# Side-chain swaps in a minibinder against an Escherichia coli RHS repeat protein

Tryptophan, with its broad indole ring, was the most distinctive residue of the site, appearing twice among the β-strands of the target, an RHS repeat protein from Escherichia coli. All structures and outcomes here were predicted by computer rather than measured, and real binding may differ.

Target sequence: RHSPAGRVEKFEYNAAHGQLSRYTAADGAEWQYCYDERGLLSNITDPAGQTWTQQCDERGLPVSLVSPQGEETRLAYTPQGLLSGIFRQDERRLGIEYDHHNRPETLTDVMVGEHHTEYSGHDLP

Starting binder: GLAERAMRLMRLIAKKFKGHGSEEVVIGQFLLPAIYRDFRRNTDDPEDIEAVRDLFNELIAELSSQ

Backbone model:
Amino acid sequence: RHSPAGRVEKFEYNAAHGQLSRYTAADGAEWQYCYDERGLLSNITDPAGQTWTQQCDERGLPVSLVSPQGEETRLAYTPQGLLSGIFRQDERRLGIEYDHHNRPETLTDVMVGEHHTEYSGHDLP
Amino acid sequence: GLAERAMRLMRLIAKKFKGHGSEEVVIGQFLLPAIYRDFRRNTDDPEDIEAVRDLFNELIAELSSQ
């Protein structure tokens, strides 16, 4: 992806799995992505050098994200492995319910209450 | 198939968390690798792996560029 101003994005990949390990935006901002031995993202370092970390469940889905300040965000999933909830300090920030095609049907936001999202009957986004 | 499902979910996650705020962006950045890892445990097809990995890298960069 190119910027008209002559700067370009830079993508660097780890040798083990070909996964993105560093991204440099057109403005020079750098993000770093570190993975554990299973190939799961273990931490992300933002352009200011601050690090987010995570713990995963048995399927490799993140269930706990910890901010650089130590604040924890919990993530919940359906049996199919789809994100169903995001919690902060045990308060739900976001809830997602899915239809039988595993597309989001209901989105619940703590600020505005429950929202219904409707998709066409197609398998495409 | 498994590759198609993984890619649809990754696109959905990236779309839903893009532009919501820095915390939501980071949450999306953690979810995409988890979807990729689940896919990788369940497939051996090199073409599918390449396609899903390429999309994963693209979407991570998209979230990070916001």

The 66-residue binder began without a reliably modelled pose. Each round made swaps in the incumbent, the best design so far, and only improvements were carried forward.

## Round 1: R8N and E23D

The swaps were R8N in helix 1 and E23D in helix 2, neither position having defined contacts. This binder was predicted to be a hit comparable to the incumbent. Its D23 hydrogen-bonded to target W52 but neared the like-charged E71, perhaps offsetting the benefit; N8 found no steady partner.

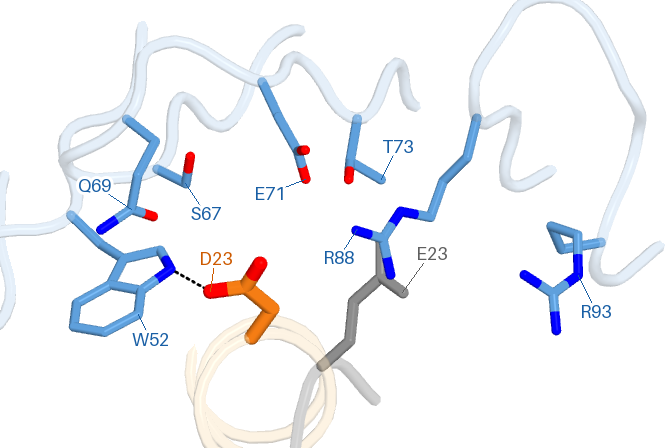
E23D near target W52 and E71, with the old side chain gray, the new one orange and target residues blue. The close-ups each come from a single predicted structure, whose polar contacts are dashed; the discussion ignores those that don't recur across predictions.

## Round 2: Q29M

Q29M replaced a helix 2 glutamine with no assignable partners. Compared with the incumbent, the variant showed essentially no change in predicted affinity. M29 lay against target W31 and I44, apparently an insufficient hydrophobic foothold alone.

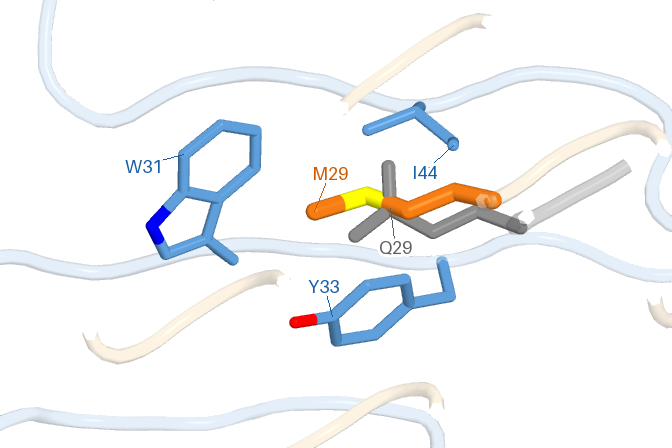
Q29M beside target W31, Y33 and I44.

## Round 3: K16P and R53K

K16P in helix 1 and R53K in helix 3 altered the same unplaced incumbent. The computed verdict for binding was no appreciable change. The pose remained uncertain, leaving no contacts to interpret.

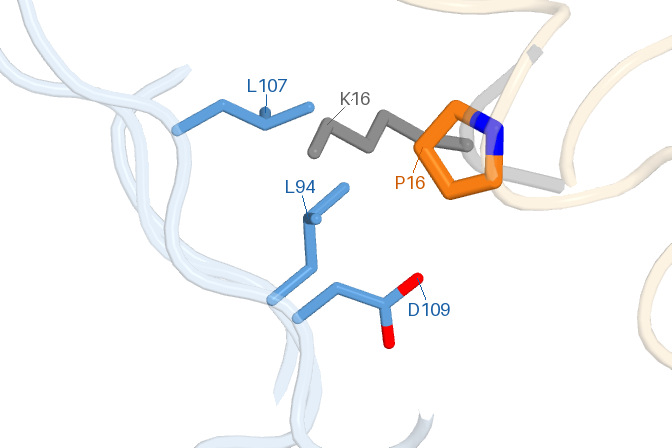
K16P near target L94, L107 and D109, with the old binder overlaid on the new pose.

## Round 4: R5N and E23D

E23D returned with R5N in helix 1, again without defined prior contacts. Predicted affinity was classed as improved, and both swaps were kept. The binder now had a defined pose, with N5 against target R103 and D23 near target E71. Removing a positive charge near R103 may have helped, although neither swap was tested alone.

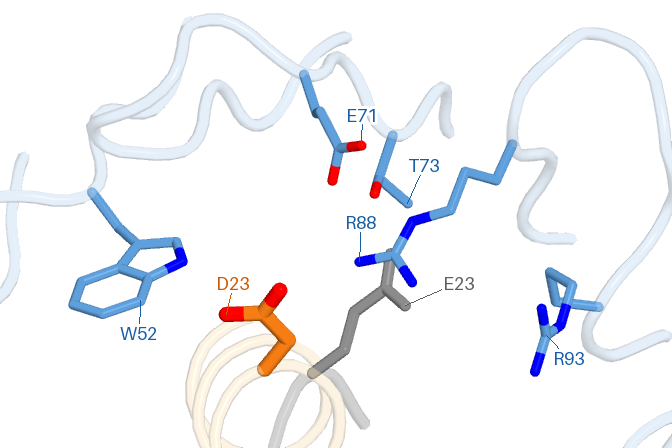
E23D among target W52, E71 and R88.

## Round 5: R37L

R37L replaced a helix 2 arginine that touched target L40 and G60 and hydrogen-bonded to the R59 and G60 backbone, close to the target's like-charged R38. Modelled binding was weakened. The pose became uncertain, plausibly because leucine's side chain cannot donate hydrogen bonds.

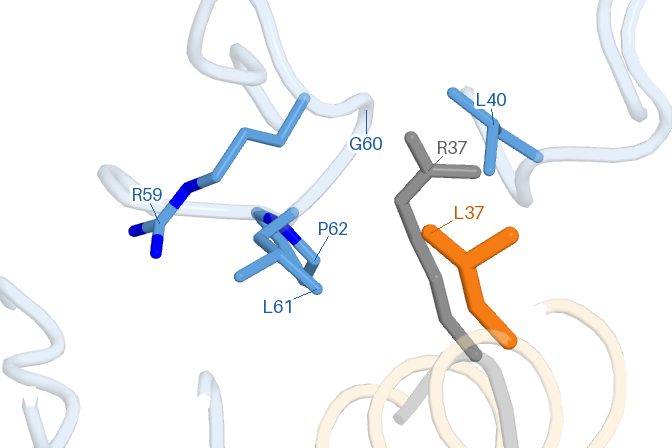
R37L near target L40, R59 and G60.

## Round 6: I27W

I27W enlarged a helix 2 residue resting on target L65 and T73. The resulting binder was predicted to be a far weaker hit than the incumbent. It could not be placed reliably, suggesting too little room for an indole.

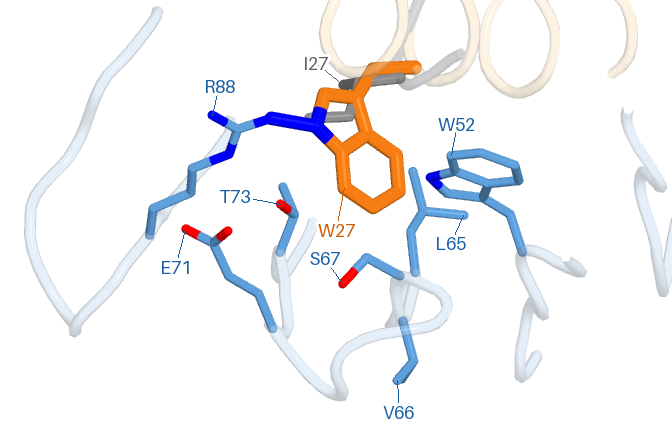
I27W beside target L65, T73 and R88.

## Round 7: D38Q and S64A

D38Q altered a helix 2 contact with target L82, while S64A altered a helix 3 serine that touched target Y23 and W31 and hydrogen-bonded to Y33. Computed affinity showed little change from the incumbent. Packing persisted, as did a backbone hydrogen bond to W31, so the lost bond to Y33 appeared dispensable.

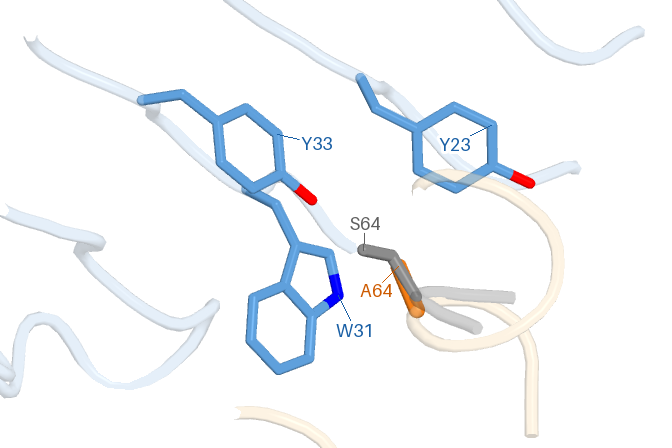
S64A beside target Y23, W31 and Y33.

## Round 8: I13Q, R53L and N57D

I13Q changed a helix 1 residue grazing target L94 and I96. In helix 3, R53L and N57D replaced hydrogen-bond donors to the target backbone, at H17 and at G18 and L20, respectively. The predicted verdict for binding was impairment. No dependable pose remained; losing those donors may have mattered, but the swaps were not separated.

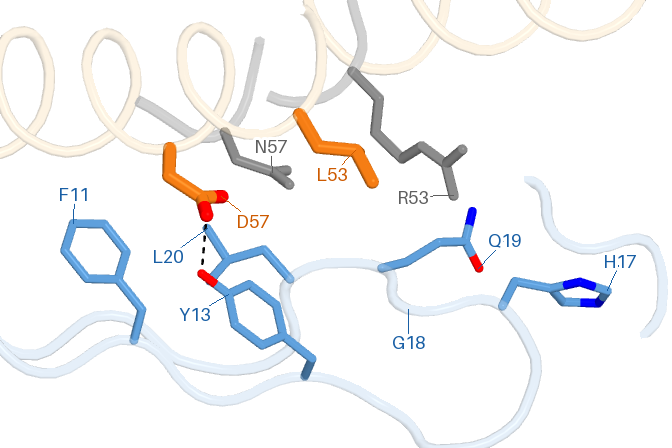
N57D and R53L near target Y13, H17, G18 and L20.

## Round 9: I27R and I60V

I27R put a charge where isoleucine met target L65 and T73, and I60V shortened a helix 3 contact with target L20 and Y33. Predicted affinity was severely compromised. The binder lost its defined placement, possibly because two hydrophobic contacts were disturbed together.

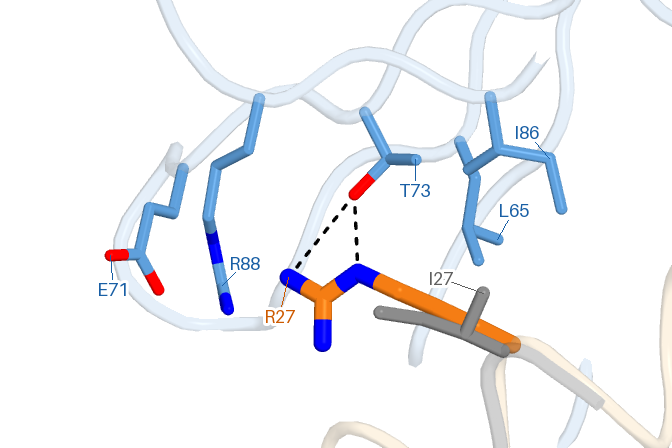
I27R among target L65, T73 and R88.

## Round 10: P33L

P33L replaced a helix 2 proline touching target L41. With this swap, modelled binding improved, giving a new incumbent. L33 reached target Y33 and I44 as well as L41, while binder V25, V26 and Q29 gained contacts and some others lapsed. Leucine probably filled the hydrophobic patch better and regularized the helix.

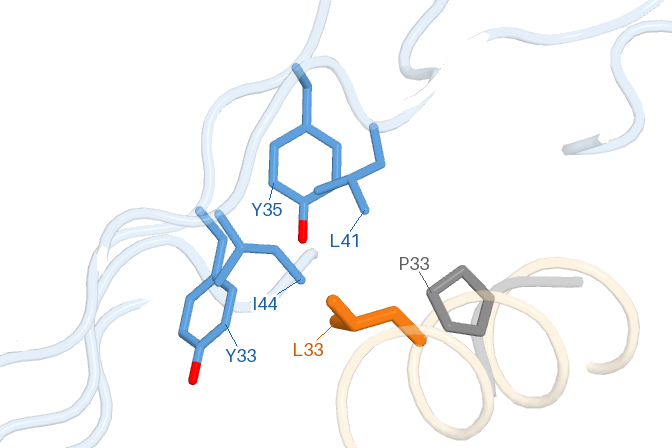
P33L against target Y33, L41 and I44.

## Round 11: S22R and N57D

S22R changed a helix 2 serine without steady partners; N57D changed an asparagine now touching target F11 and hydrogen-bonding to Y13. This binder was predicted to be a stronger hit and became the incumbent. R22 lay against target W31 and W52 and formed a salt bridge with D46, while binder D23 gained a hydrogen bond to W52. D57 preserved the earlier contacts, so arginine seemed the likelier contributor, though it was never isolated.

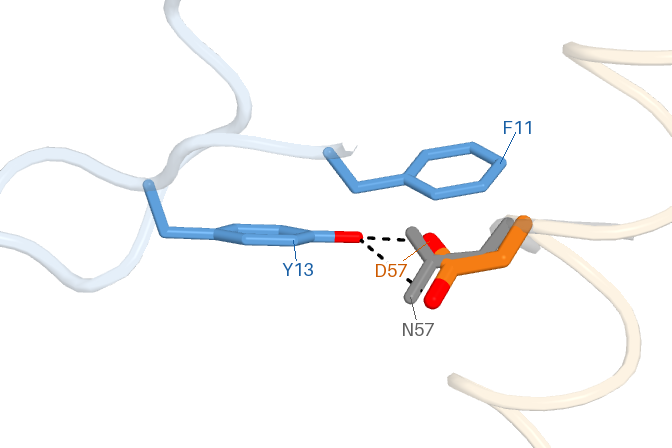
N57D beside target F11 and Y13.

## Round 12: V26W

V26W enlarged a helix 2 valine nestled among target W31, I44 and W52. Relative to the incumbent, the variant showed a large loss of predicted affinity. W26 left I44 and reached target D46, Q50 and P68, apparently crowding its neighbors: binder R22 lost packing against W31 and D46, and D23 lost its hydrogen bond.

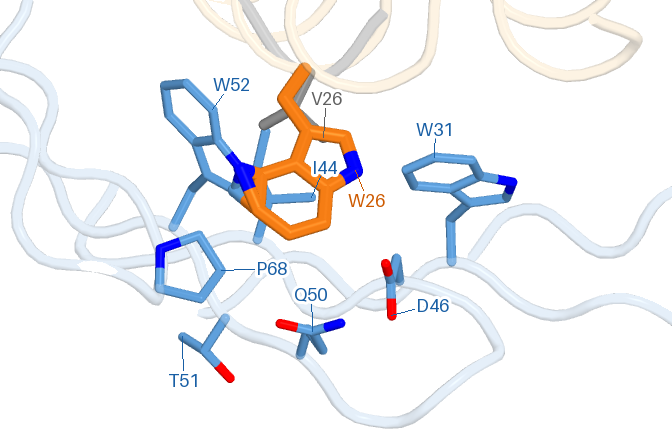
V26W among target W31, D46 and W52.

## Round 13: D23S and F30I

In helix 2, D23S removed an aspartate bonded to target W52 and R88, and F30I removed a ring touching target L41, Q54, P62, L65 and L75. The computed verdict for binding was no real change. S23 only brushed W52 and R88, while I30 met target L41, I44, L65 and L75. Retained hydrophobic packing and less repulsion from target E71 may have balanced the losses.

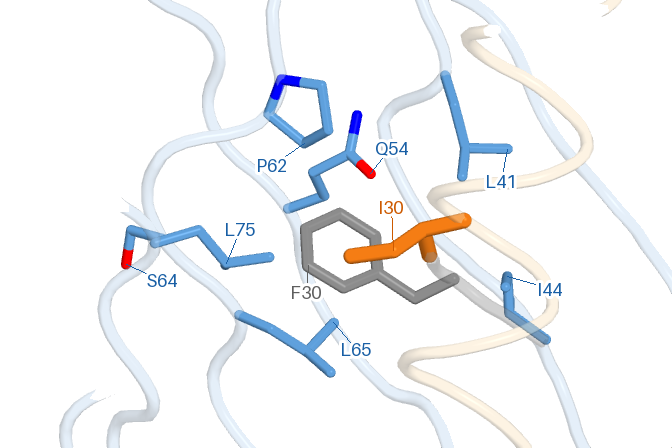
F30I among target L41, I44, L65 and L75.

## Round 14: I27V and Q29Y

I27V trimmed a contact with target T73 and R88; Q29Y replaced a glutamine touching target W31 and hydrogen-bonding to Y33. Modelled affinity was heavily compromised. V27 scarcely reached its partners, Y29 met target Y33 and I44 without that bond, and binder positions 29 and 64 both lost W31. Either swap could have been responsible.

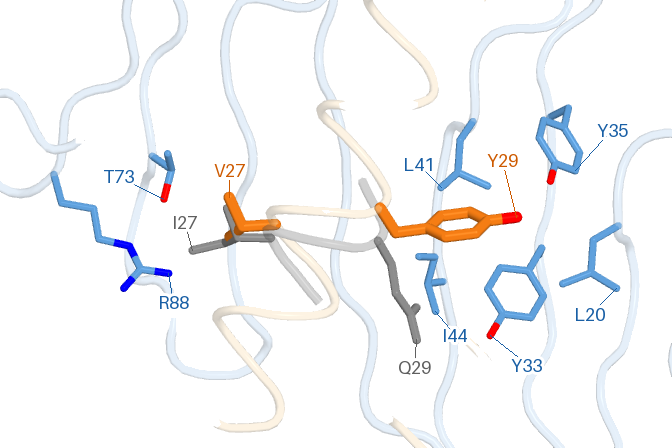
Q29Y and I27V near target Y33, I44, T73 and R88.

## Round 15: Q29T and S64F

Q29T shortened the same glutamine, and S64F enlarged the serine beside target Y23 and W31. With both introduced, predicted binding was weakened. F64 kept those partners, but T29 traded target W31 for I44 and lost the Y33 hydrogen bond. Binder V25 also left W31, so poorer coverage of that ring may have contributed.

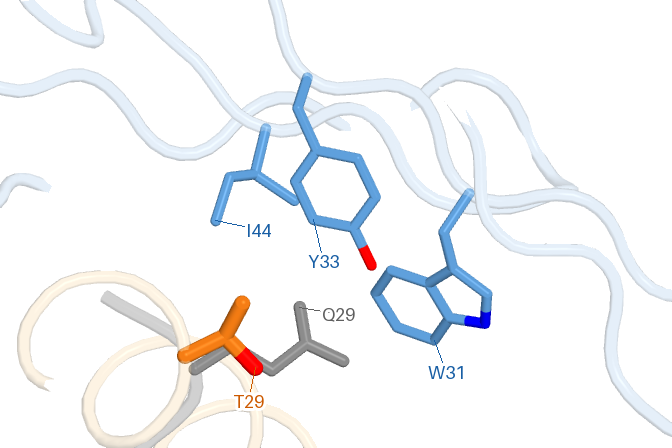
Q29T near target W31, Y33 and I44.

## Round 16: R8M

R8M replaced a helix 1 arginine skimming target S120 and H122. The variant was predicted to be a hit on a par with the incumbent. M8 settled against target P104 and G121, contacts that seemingly added little.

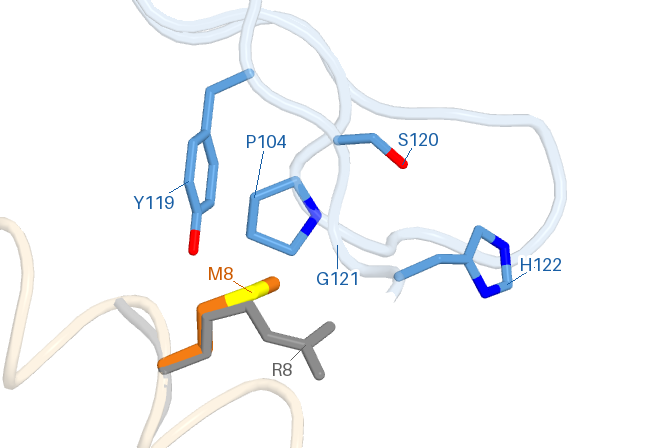
R8M near target P104, S120, G121 and H122.

## Round 17: Y36F and A61I

Y36F changed a helix 2 residue grazing target G18, and A61I enlarged a helix 3 contact with target Y23. Against the incumbent, computed affinity showed essentially no change. F36 remained marginal, while I61 additionally reached target E9 and F11; the contacts did not explain the lack of gain.

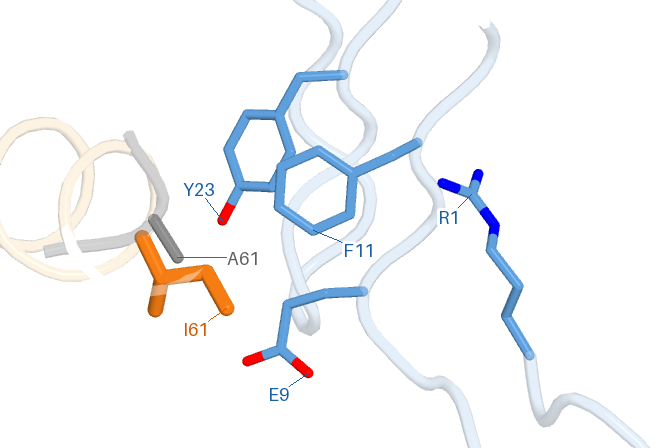
A61I beside target E9, F11 and Y23.

## Round 18: K16A

K16A removed a helix 1 lysine that formed a salt bridge with target D109 but sat near the positive R93. The predicted verdict for binding was a large improvement, and the swap was retained. A16 touched target L94 and made a backbone hydrogen bond to R93. Binder F17 also reached R93, and binder R8 paired with target D123. A small, neutral helix former probably allowed a closer approach. Proline had shown no such benefit, but it distorts helices and was tested alongside R53K in an unplaced design.

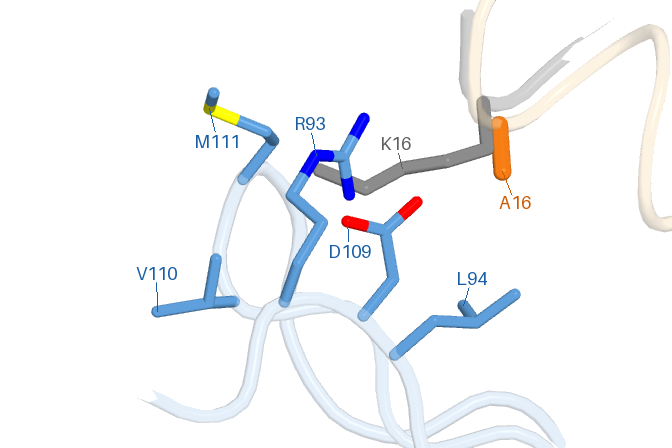
K16A near target R93, L94 and D109.

## Round 19: V25A, Q29M and D38R

In helix 2, V25A trimmed a contact with target W31, Q29M replaced the glutamine on target W31 and Y33, and D38R reversed a charge by then lacking steady partners. Predicted affinity was classed as improved, and all three swaps were kept. A25 lost contact, M29 spanned both rings, and binder R38 hydrogen-bonded to the backbone of target G81. Binder I27 and F30 also gained packing, suggesting a better-seated helix, though no single swap could be credited.

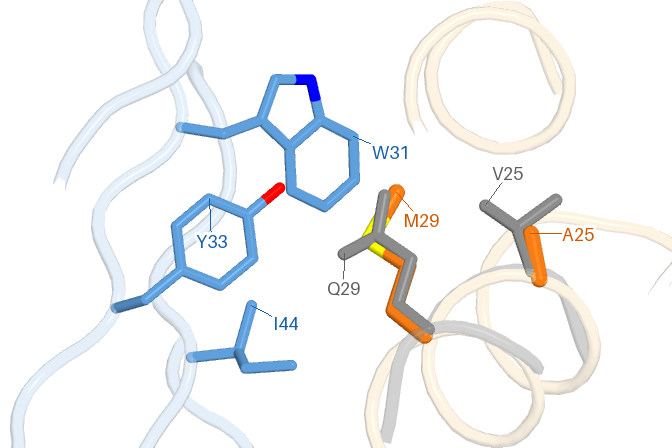
Q29M and V25A near target W31, Y33 and I44.

## The best design and what the target favored

The round 19 design was best overall, with a confidently modelled interface and far better predicted binding than the start. It carried R5N, K16A, S22R, E23D, V25A, Q29M, P33L, D38R and N57D.

Final binder: GLAENAMRLMRLIAKAFKGHGRDEAVIGMFLLLAIYRRFRRNTDDPEDIEAVRDLFDELIAELSSQ

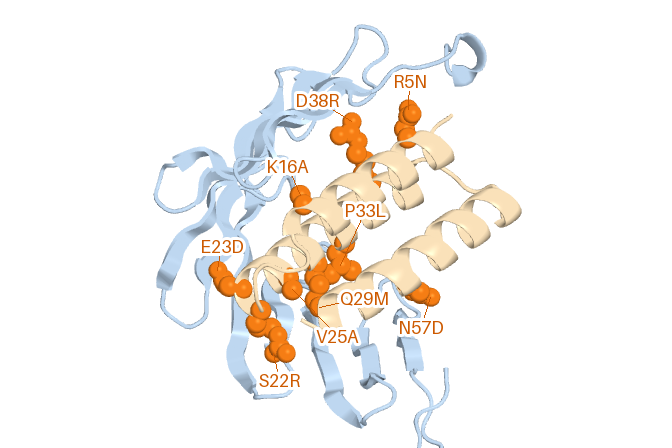
The final complex, with the target pale blue, the binder pale orange and side chains differing from the start as orange spheres.

The predictions favored a closely fitted hydrophobic face on binder helix 2: valine at 26, isoleucine at 27, methionine at 29, phenylalanine or possibly isoleucine at 30, and leucines at 31 and 33. These covered target W31, Y33, L41, I44, W52, L65 and L75. Around them, binder R22 paired with target D46, acidic residues at 23 and 24 met target R88, and arginines at 37 and 38 donated hydrogen bonds to the target backbone.

On the flanks, the predictions favored alanine at binder position 16, beside target R93 and L94. Helix 3 supplied hydrophobic F56 and I60 against target L20 and a polar residue at 57 for target Y13.

The clearest changes to avoid were tryptophan at binder position 26 or 27, leucine at 37 and a return to lysine at 16. Arginine or valine at 27 and tyrosine or threonine at 29 were also disfavored, though tested only in combination. Extra contacts at 8 and 61 brought no predicted gain.